The target was the protein component of ribonuclease P from Prochlorococcus marinus: MVLPKHMRLKGHRCFDFIYKEGSRFYSSSMVLRVTDANKKPQVKGKQSKTRHSIKCAISISNKVSKKSVTRNKLRRLFHHHLSLRLSNMACDNEIWAFISLKPSCMKNPDSTLLKECDKLLTKAGITK

The starting design was a minibinder of 74 residues: DEEDEYNQLYAEAIPEFYEFKEKAKKGMSEKEAKKFIKIVEKLLKRFKSEYYKNYVREFLKEMYKELEKIKKKN

The two are predicted to dock like this:
């Protein structure tokens, strides 16, 4: 239900950066924003030893549903799916992925939403 | 926990803030600007920790400044 701790995208600067600099991939139900954390401007720093470094988050606006029960169900659905798809991936660099659901997602069954998510992950080069 | 709740609420606020900024560039009505602000204000109230609220308050400060510009043009 909840993303593993190593997969959780955290901190306002990460979200700000992905919103400003991330590559955008669109479907009828959602937007995926992706960036490579190593492209972030850095002061001289040490290399991370992070393995399987895909971190993600999902945003579900009140515009999607005013009912918190509904938004929480969608969040759990996507967290479970993303954990299954991404938790064991090997990556050369830390990848940040941010999904925002559009209000139109409420017109689609869960399986369609998850298929859309998978297509965006493939288009973004996160999955094969 | 409180950090996970903060990250969730912040992740919900940031799309509203950036959509607000994009629409403000195109010419946004006072009524529409108030709708965005109301959503972010409601999200801010859901934070339990005063420490975590500061980042969303910075969104609101910028949004209020833009609302005042819209009011003066009308």
């Amino acid at each position: 239900m909840v993303l593993p701790k190593h997969m959780r995208l955290k901190g306002h600067r990460c979200f700000d950066f992905i919103y400003k600099e991330g590559s955008r991939f669109y479907s009828s139900s959602m937007v995926l924003r992706v960036t490579d954390a190593n492209k972030k401007p850095q002061v001289k720093g040490k290399q991370s030893k992070t393995r399987h470094s895909i971190k993600c988050a999902i945003s579900i606006s009140n515009k999607v549903s005013k009912k918190s029960v509904t938004r929480n169900k969608l969040r759990r659905l996507f967290h479970h799916h993303l954990s299954l798809r991404l938790s064991n991936m090997a990556c050369d660099n830390e990848i940040w992925a941010f999904i925002s659901l559009k209000p139109s997602c409420m017109k689609n069954p869960d399986s369609t939403l998850l298929k859309e998510c998978d297509k965006l992950l493939t288009k973004a080069g996160i999955t094969k | 926990d409180e950090e996970d709740e903060y990250n969730q609420l912040y992740a919900e606020a940031i799309p509203e803030f950036y959509e607000f900024k994009e629409k403000a560039k195109k010419g946004m009505s006072e009524k529409e600007a108030k709708k965005f602000i109301k959503i972010v204000e409601k999200l801010l109230k859901r934070f339990k920790s005063e420490y975590y609220k500061n980042y969303v308050r910075e969104f609101l400060k910028e949004m209020y400044k833009e609302l005042e510009k819209i009011k003066k043009k009308n």

The site spanned a target helix carrying His12, Phe15, Asp16 and Tyr19, and strands carrying Ile58, Ser59, Phe98 and Ser100. Around them lay the target's basic residues Arg8, Lys10, Arg24, Lys63 and Arg75. The binder met this surface mainly through helix 1, with smaller contributions from helices 2 and 3. All structures and binding outcomes described here were computed, not measured.

## Step 1: p.Arg46Asp

The first change reversed the charge of binder Arg46, a helix 2 residue with no stable contact to the target. The modelled interface was essentially unchanged, and the starting design remained the baseline. Aspartate did not engage the target either, which probably explained why the charge mattered so little.

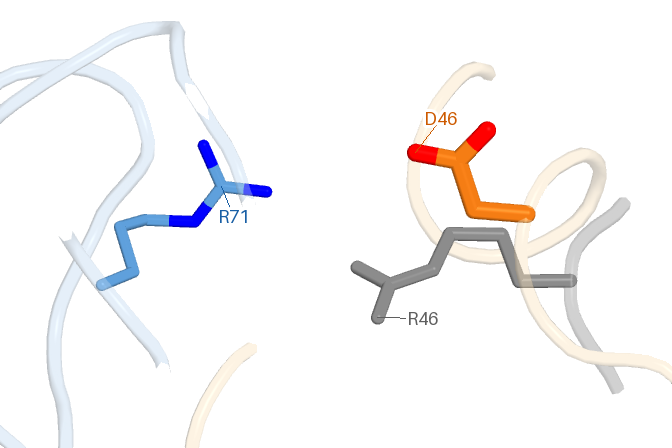
The p.Arg46Asp change, with the old side chain in gray, the new one in orange and target Arg71 in blue. Dashes in these pictures mark polar contacts in a single prediction; the description keeps to bonds found in a majority of the models.

## Step 2: p.Phe36Tyr

Binder Phe36, in helix 2, only grazed target Lys63. With tyrosine in its place, the modelled interface improved, and this variant became the baseline. Tyr36 both packed against Lys63 and formed a hydrogen bond with it. The added hydroxyl probably gave the lysine a polar partner while preserving the aromatic ring.

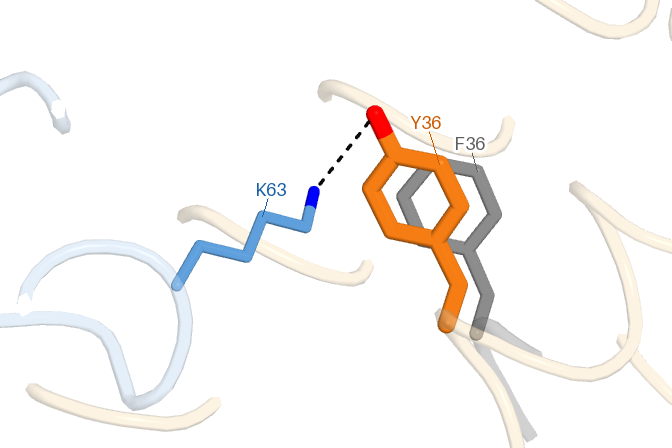
The p.Phe36Tyr change beside target Lys63.

## Step 3: p.Glu12Ile

In binder helix 1, Glu12 formed a salt bridge with target Arg75 and was exchanged for isoleucine. The modelled interface deteriorated sharply, so the baseline stood. The variant could not be placed reliably on the target. A likely reason was that a branched hydrocarbon could offer neither charge pairing nor hydrogen bonds to this polar part of the site.

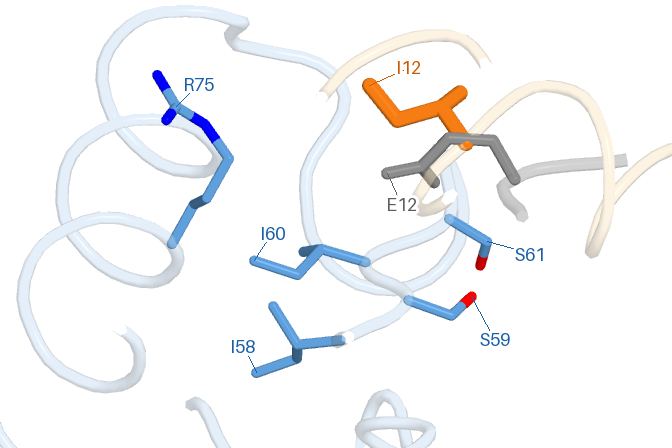
The p.Glu12Ile change with target Ile58, Ser59, Ile60, Ser61 and Arg75.

## Step 4: p.Glu22Gly

Glycine replaced binder Glu22 in helix 1, which had paired with target Arg24 in the starting design but only brushed it in the baseline. A large deterioration of the modelled interface followed, and Glu22 was retained. No dependable binding arrangement emerged. Losing so faint a contact hardly explained this, but the flexibility of glycine may have destabilized the helix.

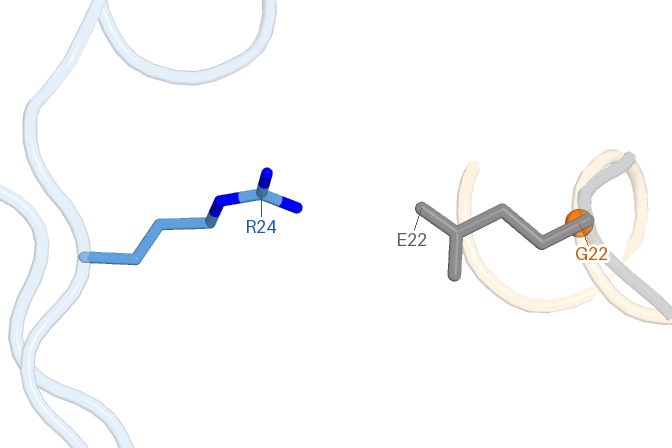
The p.Glu22Gly variant laid onto the baseline's pose, with target Arg24.

## Step 5: p.Asp4Ser

Near the start of helix 1, binder Asp4 made salt bridges with target Arg8 and Lys10. When it became serine, the modelled interface deteriorated, and the change was dropped. Ser4 had no lasting target contact, presumably because a short, neutral side chain could not hold those basic residues. Elsewhere, binder Tyr18 gained packing against target Lys20, while binder Tyr36 lost its packing against target Lys63.

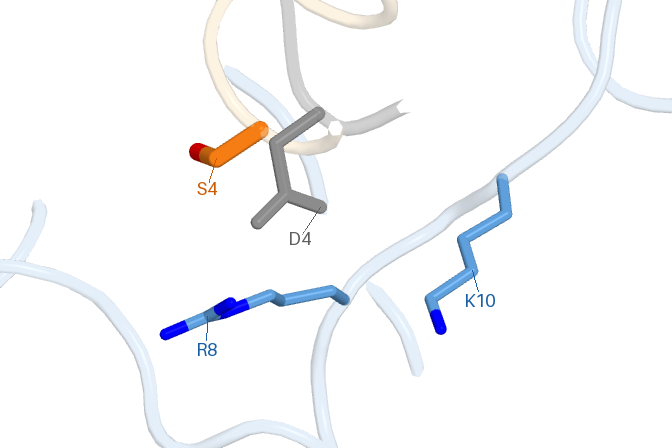
The p.Asp4Ser change with target Arg8 and Lys10.

## Step 6: p.Tyr18Gly

Binder Tyr18, in helix 1, rested against target Tyr19 before this change to glycine. The modelled interface deteriorated severely, leaving the baseline in place. The prediction settled on no trustworthy complex. Both the missing aromatic contact and a more flexible helix could have contributed, and this step could not separate them.

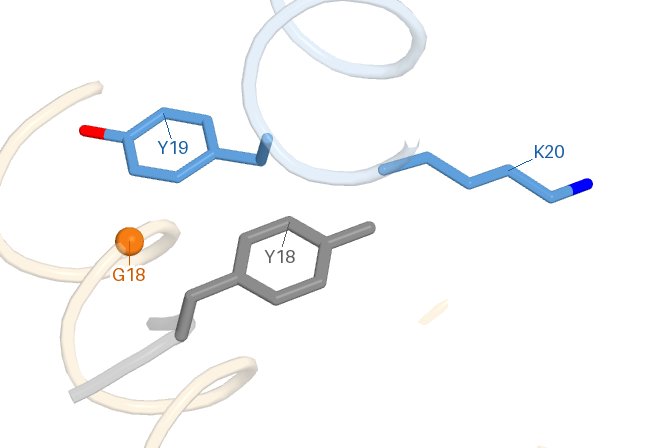
The p.Tyr18Gly change with target Tyr19 and Lys20.

## Step 7: p.Pro15Val

Valine was substituted for binder Pro15, which sat within helix 1 against target Tyr19 and Phe98. This improved the modelled interface, and the baseline now carried both Val15 and Tyr36.

Val15 packed against target Phe98 and Ser100. Proline lacks the backbone amide hydrogen used in helical hydrogen bonding, so valine may have made the helix more regular while keeping a nonpolar contact. The gain came despite the loss of the salt bridge from binder Asp4 to target Lys10 and of the hydrogen bond from the backbone of binder Ala11 to target Ser59.

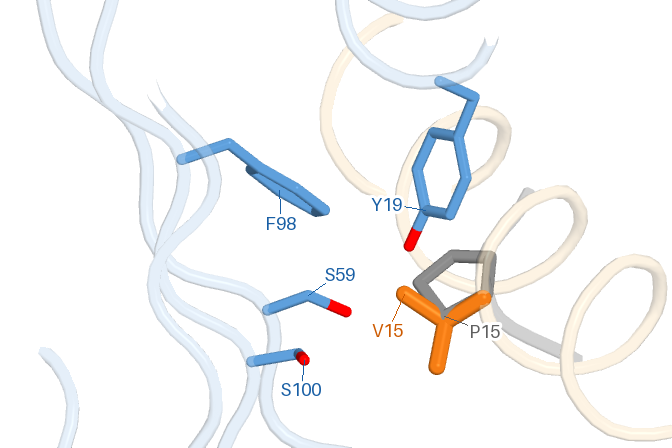
The p.Pro15Val change with target Tyr19, Ser59, Phe98 and Ser100.

## Step 8: p.Tyr55Ile

From helix 3, binder Tyr55 lay against target His12 and hydrogen-bonded to it. With isoleucine there, the modelled interface deteriorated, and tyrosine stayed. Ile55 still touched His12 but could not supply the hydrogen bond, a plausible cause of the decline. Binder Lys35 gained contact with target Lys63, while binder Tyr10 stopped packing against target Asp16.

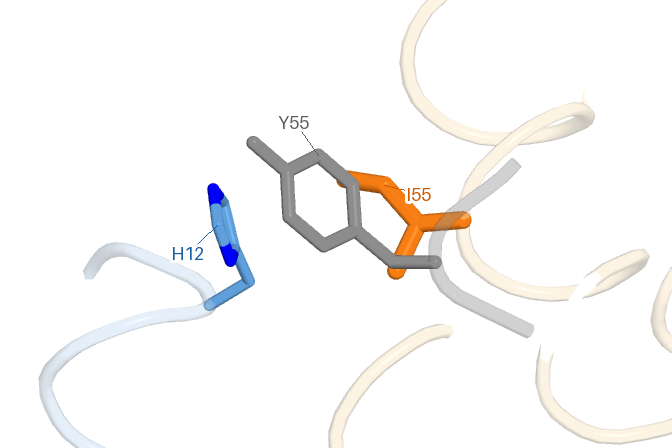
The p.Tyr55Ile change beside target His12.

## Step 9: p.Ala11Val

Binder Ala11, in helix 1, nestled against target Phe15 and Phe98. Its replacement by valine made the modelled interface deteriorate markedly, and the baseline was kept.

Val11 touched both rings and also target Ser59, but its neighbours suffered. Binder Tyr10 and Val15 lost their packing against target Asp16 and Ser100, respectively, and binder Glu16 lost its hydrogen bond to target Ser61. Valine branches right beside the backbone, and bulk at that point may have shifted the helix in the site.

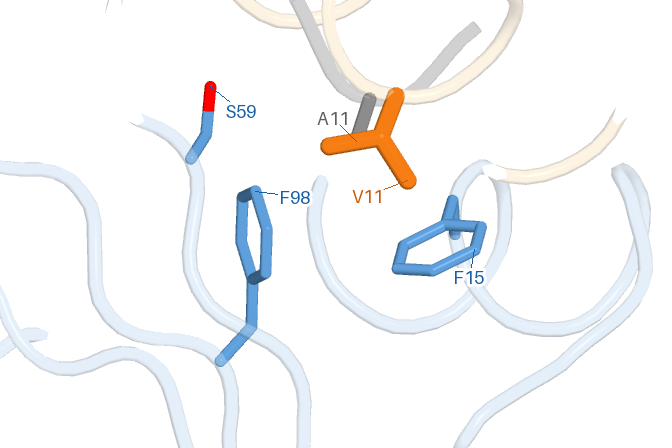
The p.Ala11Val change with target Phe15, Ser59 and Phe98.

## Step 10: p.Ala11Glu

The same binder alanine, still facing target Phe15 and Phe98, was next changed to glutamate. The modelled interface deteriorated greatly, and the change was discarded. No reliable placement was found, so new contacts could not be assigned. Burying a carboxylate against phenylalanine rings would probably have stripped it of water without supplying a compensating partner.

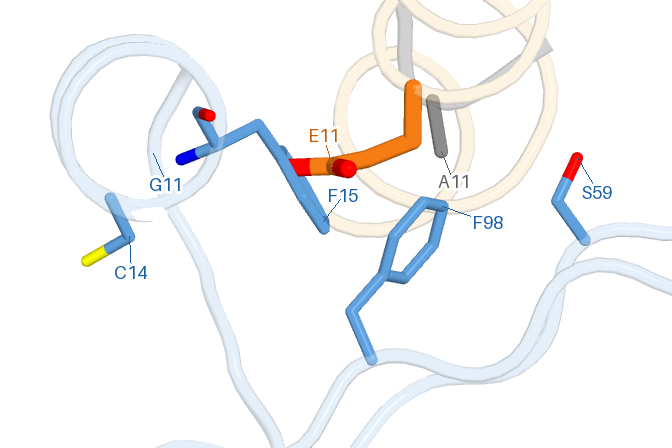
The p.Ala11Glu variant laid onto the baseline's pose, with target Gly11, Cys14, Phe15, Ser59 and Phe98.

## Step 11: p.Tyr10Asn

Asparagine replaced binder Tyr10, a helix 1 residue that packed against target His12, Phe15 and Asp16 and hydrogen-bonded to Asp16. The result was a steep deterioration of the modelled interface, so Tyr10 remained.

Asn10 only skimmed His12 and Phe15, and binder Tyr55 lost its hydrogen bond to His12. Binder Tyr18 gained a hydrogen bond to target Asp16 and packing against target Lys20, but these did not compensate. Asparagine was apparently too small to cover the target helix as the ring had.

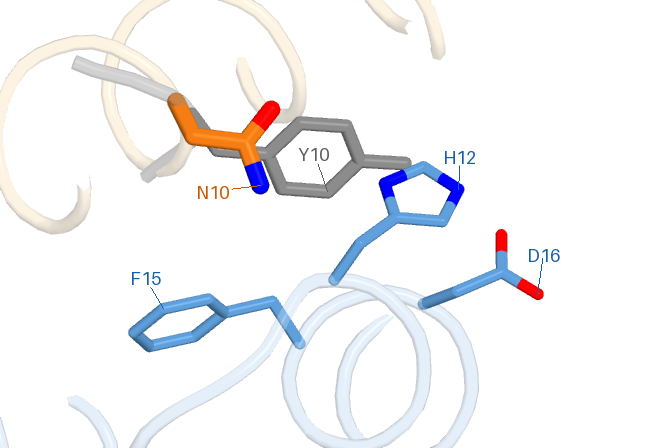
The p.Tyr10Asn change with target His12, Phe15 and Asp16.

## Step 12: p.Asp4Asn/p.Glu22Met

Two acidic residues of binder helix 1 changed together. Asp4, salt-bridged to target Arg8, became asparagine, and Glu22, in faint contact with target Arg24, became methionine. The modelled interface deteriorated, and neither change was carried forward.

Neither new side chain held on to the target, and binder Tyr10 lost its packing against target Asp16. Less negative charge opposite the arginines was a reasonable explanation, although the share of each change remained unknown.

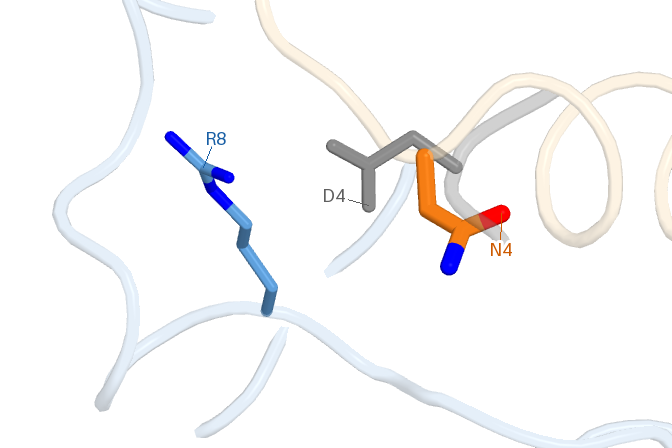
The p.Asp4Asn change beside target Arg8.

## Step 13: p.Ala11Met/p.Tyr51Asp

Binder Ala11, against target Phe15 and Phe98, became methionine, while binder Tyr51 in helix 3, which lightly touched target His12, became aspartate. The modelled interface improved, and both changes entered the baseline.

Met11 reached target Ile58 and Ser59 as well as both phenylalanines, whereas Asp51 made no persistent contact. Binder Glu12 and Glu16 gained packing against target Ser61 and Lys63, respectively. On the other hand, the binder lost its Asp4 salt bridge to target Arg8, its Glu16 hydrogen bond to target Ser61 and its Ile39 contact with target Lys63.

Methionine, unbranched unlike valine and uncharged unlike glutamate, may have adapted to this nonpolar patch. Neither change was tested alone, however, so the improvement belonged to the pair.

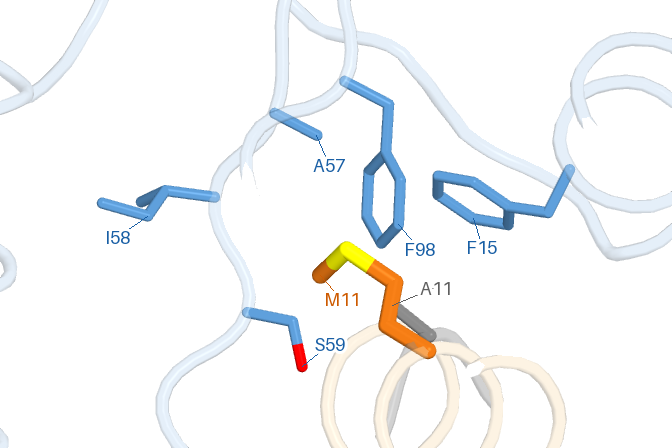
The p.Ala11Met change with target Phe15, Ala57, Ile58, Ser59 and Phe98.

## Step 14: p.Glu16Leu

Binder Glu16, in helix 1, lay along target Lys63 and formed a salt bridge with it. On changing it to leucine, the modelled interface deteriorated, and the baseline held. Leu16 preserved the packing, and binder Asn7 gained contact with target Phe15, but the salt bridge was gone. This suggested that charge pairing with Lys63 added something that nonpolar contact could not replace.

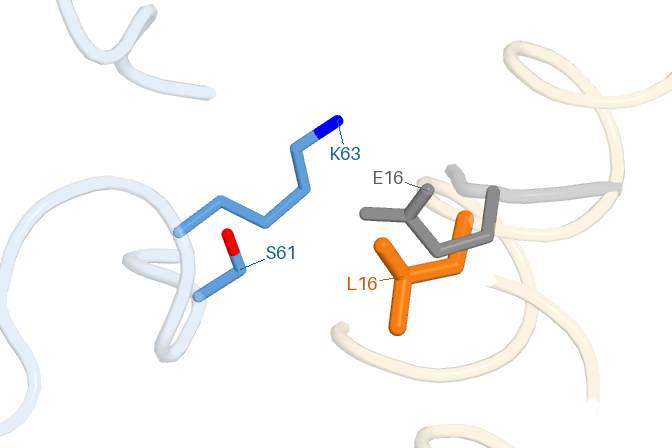
The p.Glu16Leu change with target Ser61 and Lys63.

## Step 15: p.Gln8Glu

Glutamate took the place of binder Gln8, which leaned against target Arg75 from helix 1. The modelled interface stayed about level, and the baseline kept its glutamine. Glu8 formed a salt bridge with Arg75, but the attraction may have been offset by the cost of drawing charged groups out of water.

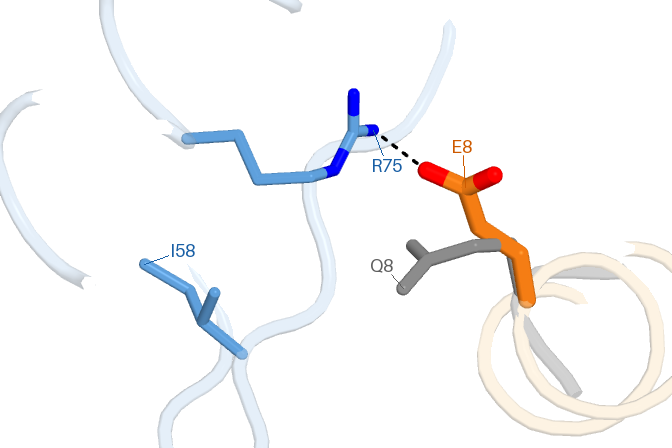
The p.Gln8Glu change with target Ile58 and Arg75.

## Step 16: p.Ile14Leu

Binder Ile14, in helix 1, packed against target Phe15 and Tyr19 and was swapped for its isomer leucine. The modelled interface deteriorated, so isoleucine was retained. Leu14 touched the same residues, and binder Asn7 gained contact with target Phe15. The contacts therefore did not explain the result, though a subtle difference in fit was possible.

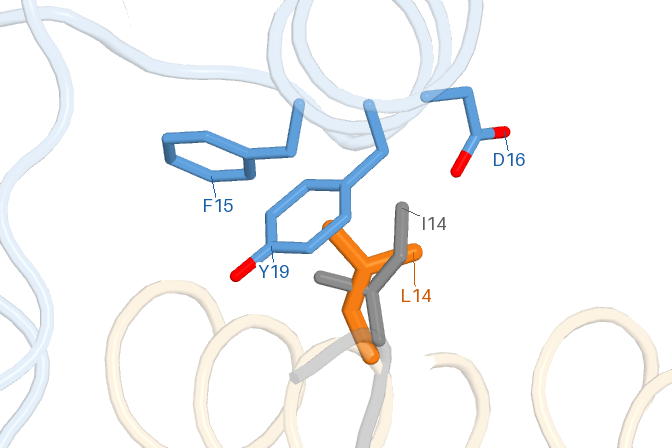
The p.Ile14Leu change with target Phe15, Asp16 and Tyr19.

## The resulting design

The best design overall was the baseline established in step 13: DEEDEYNQLYMEAIVEFYEFKEKAKKGMSEKEAKKYIKIVEKLLKRFKSEDYKNYVREFLKEMYKELEKIKKKN

It carried p.Ala11Met/p.Pro15Val/p.Phe36Tyr/p.Tyr51Asp. Its modelled interface was greatly improved over that of the starting design and was predicted with confidence.

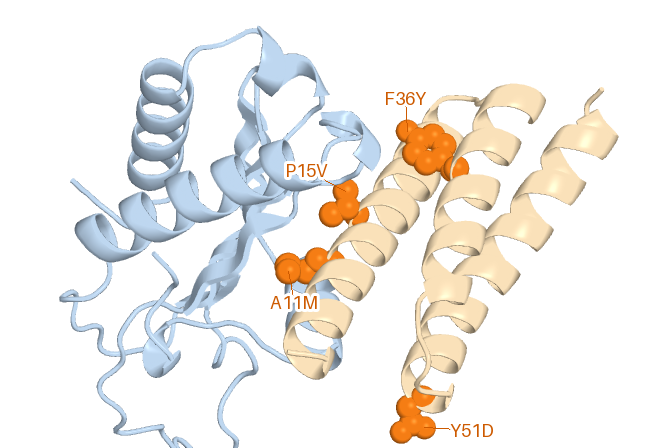
The whole final complex, with the target in pale blue, the binder in pale orange and side chains that differ from the start as orange spheres.

## What the predictions favored

The predictions favored a binder whose first helix presented aromatic and nonpolar side chains to target Phe15, Tyr19 and Phe98. Binder Tyr10, Met11, Ile14, Val15 and Tyr18 formed this face, with Tyr10 also hydrogen-bonding to target Asp16. Shape appeared to matter, since isoleucine was preferred to leucine at position 14 and valine to proline at 15. Position 11 accommodated unbranched, nonpolar side chains, although methionine was tested only alongside Asp51.

Around that face, the predictions favored acidic binder residues at positions 4, 12, 16 and 22, near target Arg8, Arg75, Lys63 and Arg24, respectively. Of these, Glu16 and Glu22 formed salt bridges in the final model, joined by binder Glu3 with target Lys10 and binder Glu19 with target Lys63. Tyrosine was preferred at binder position 55, against target His12, and at 36, although Tyr36 was not among the final interface contacts.

The changes to avoid were glycine at binder positions 18 and 22, valine or glutamate at 11, smaller side chains in place of the interface tyrosines, and neutral replacements for the acidic residues facing the target's basic rim.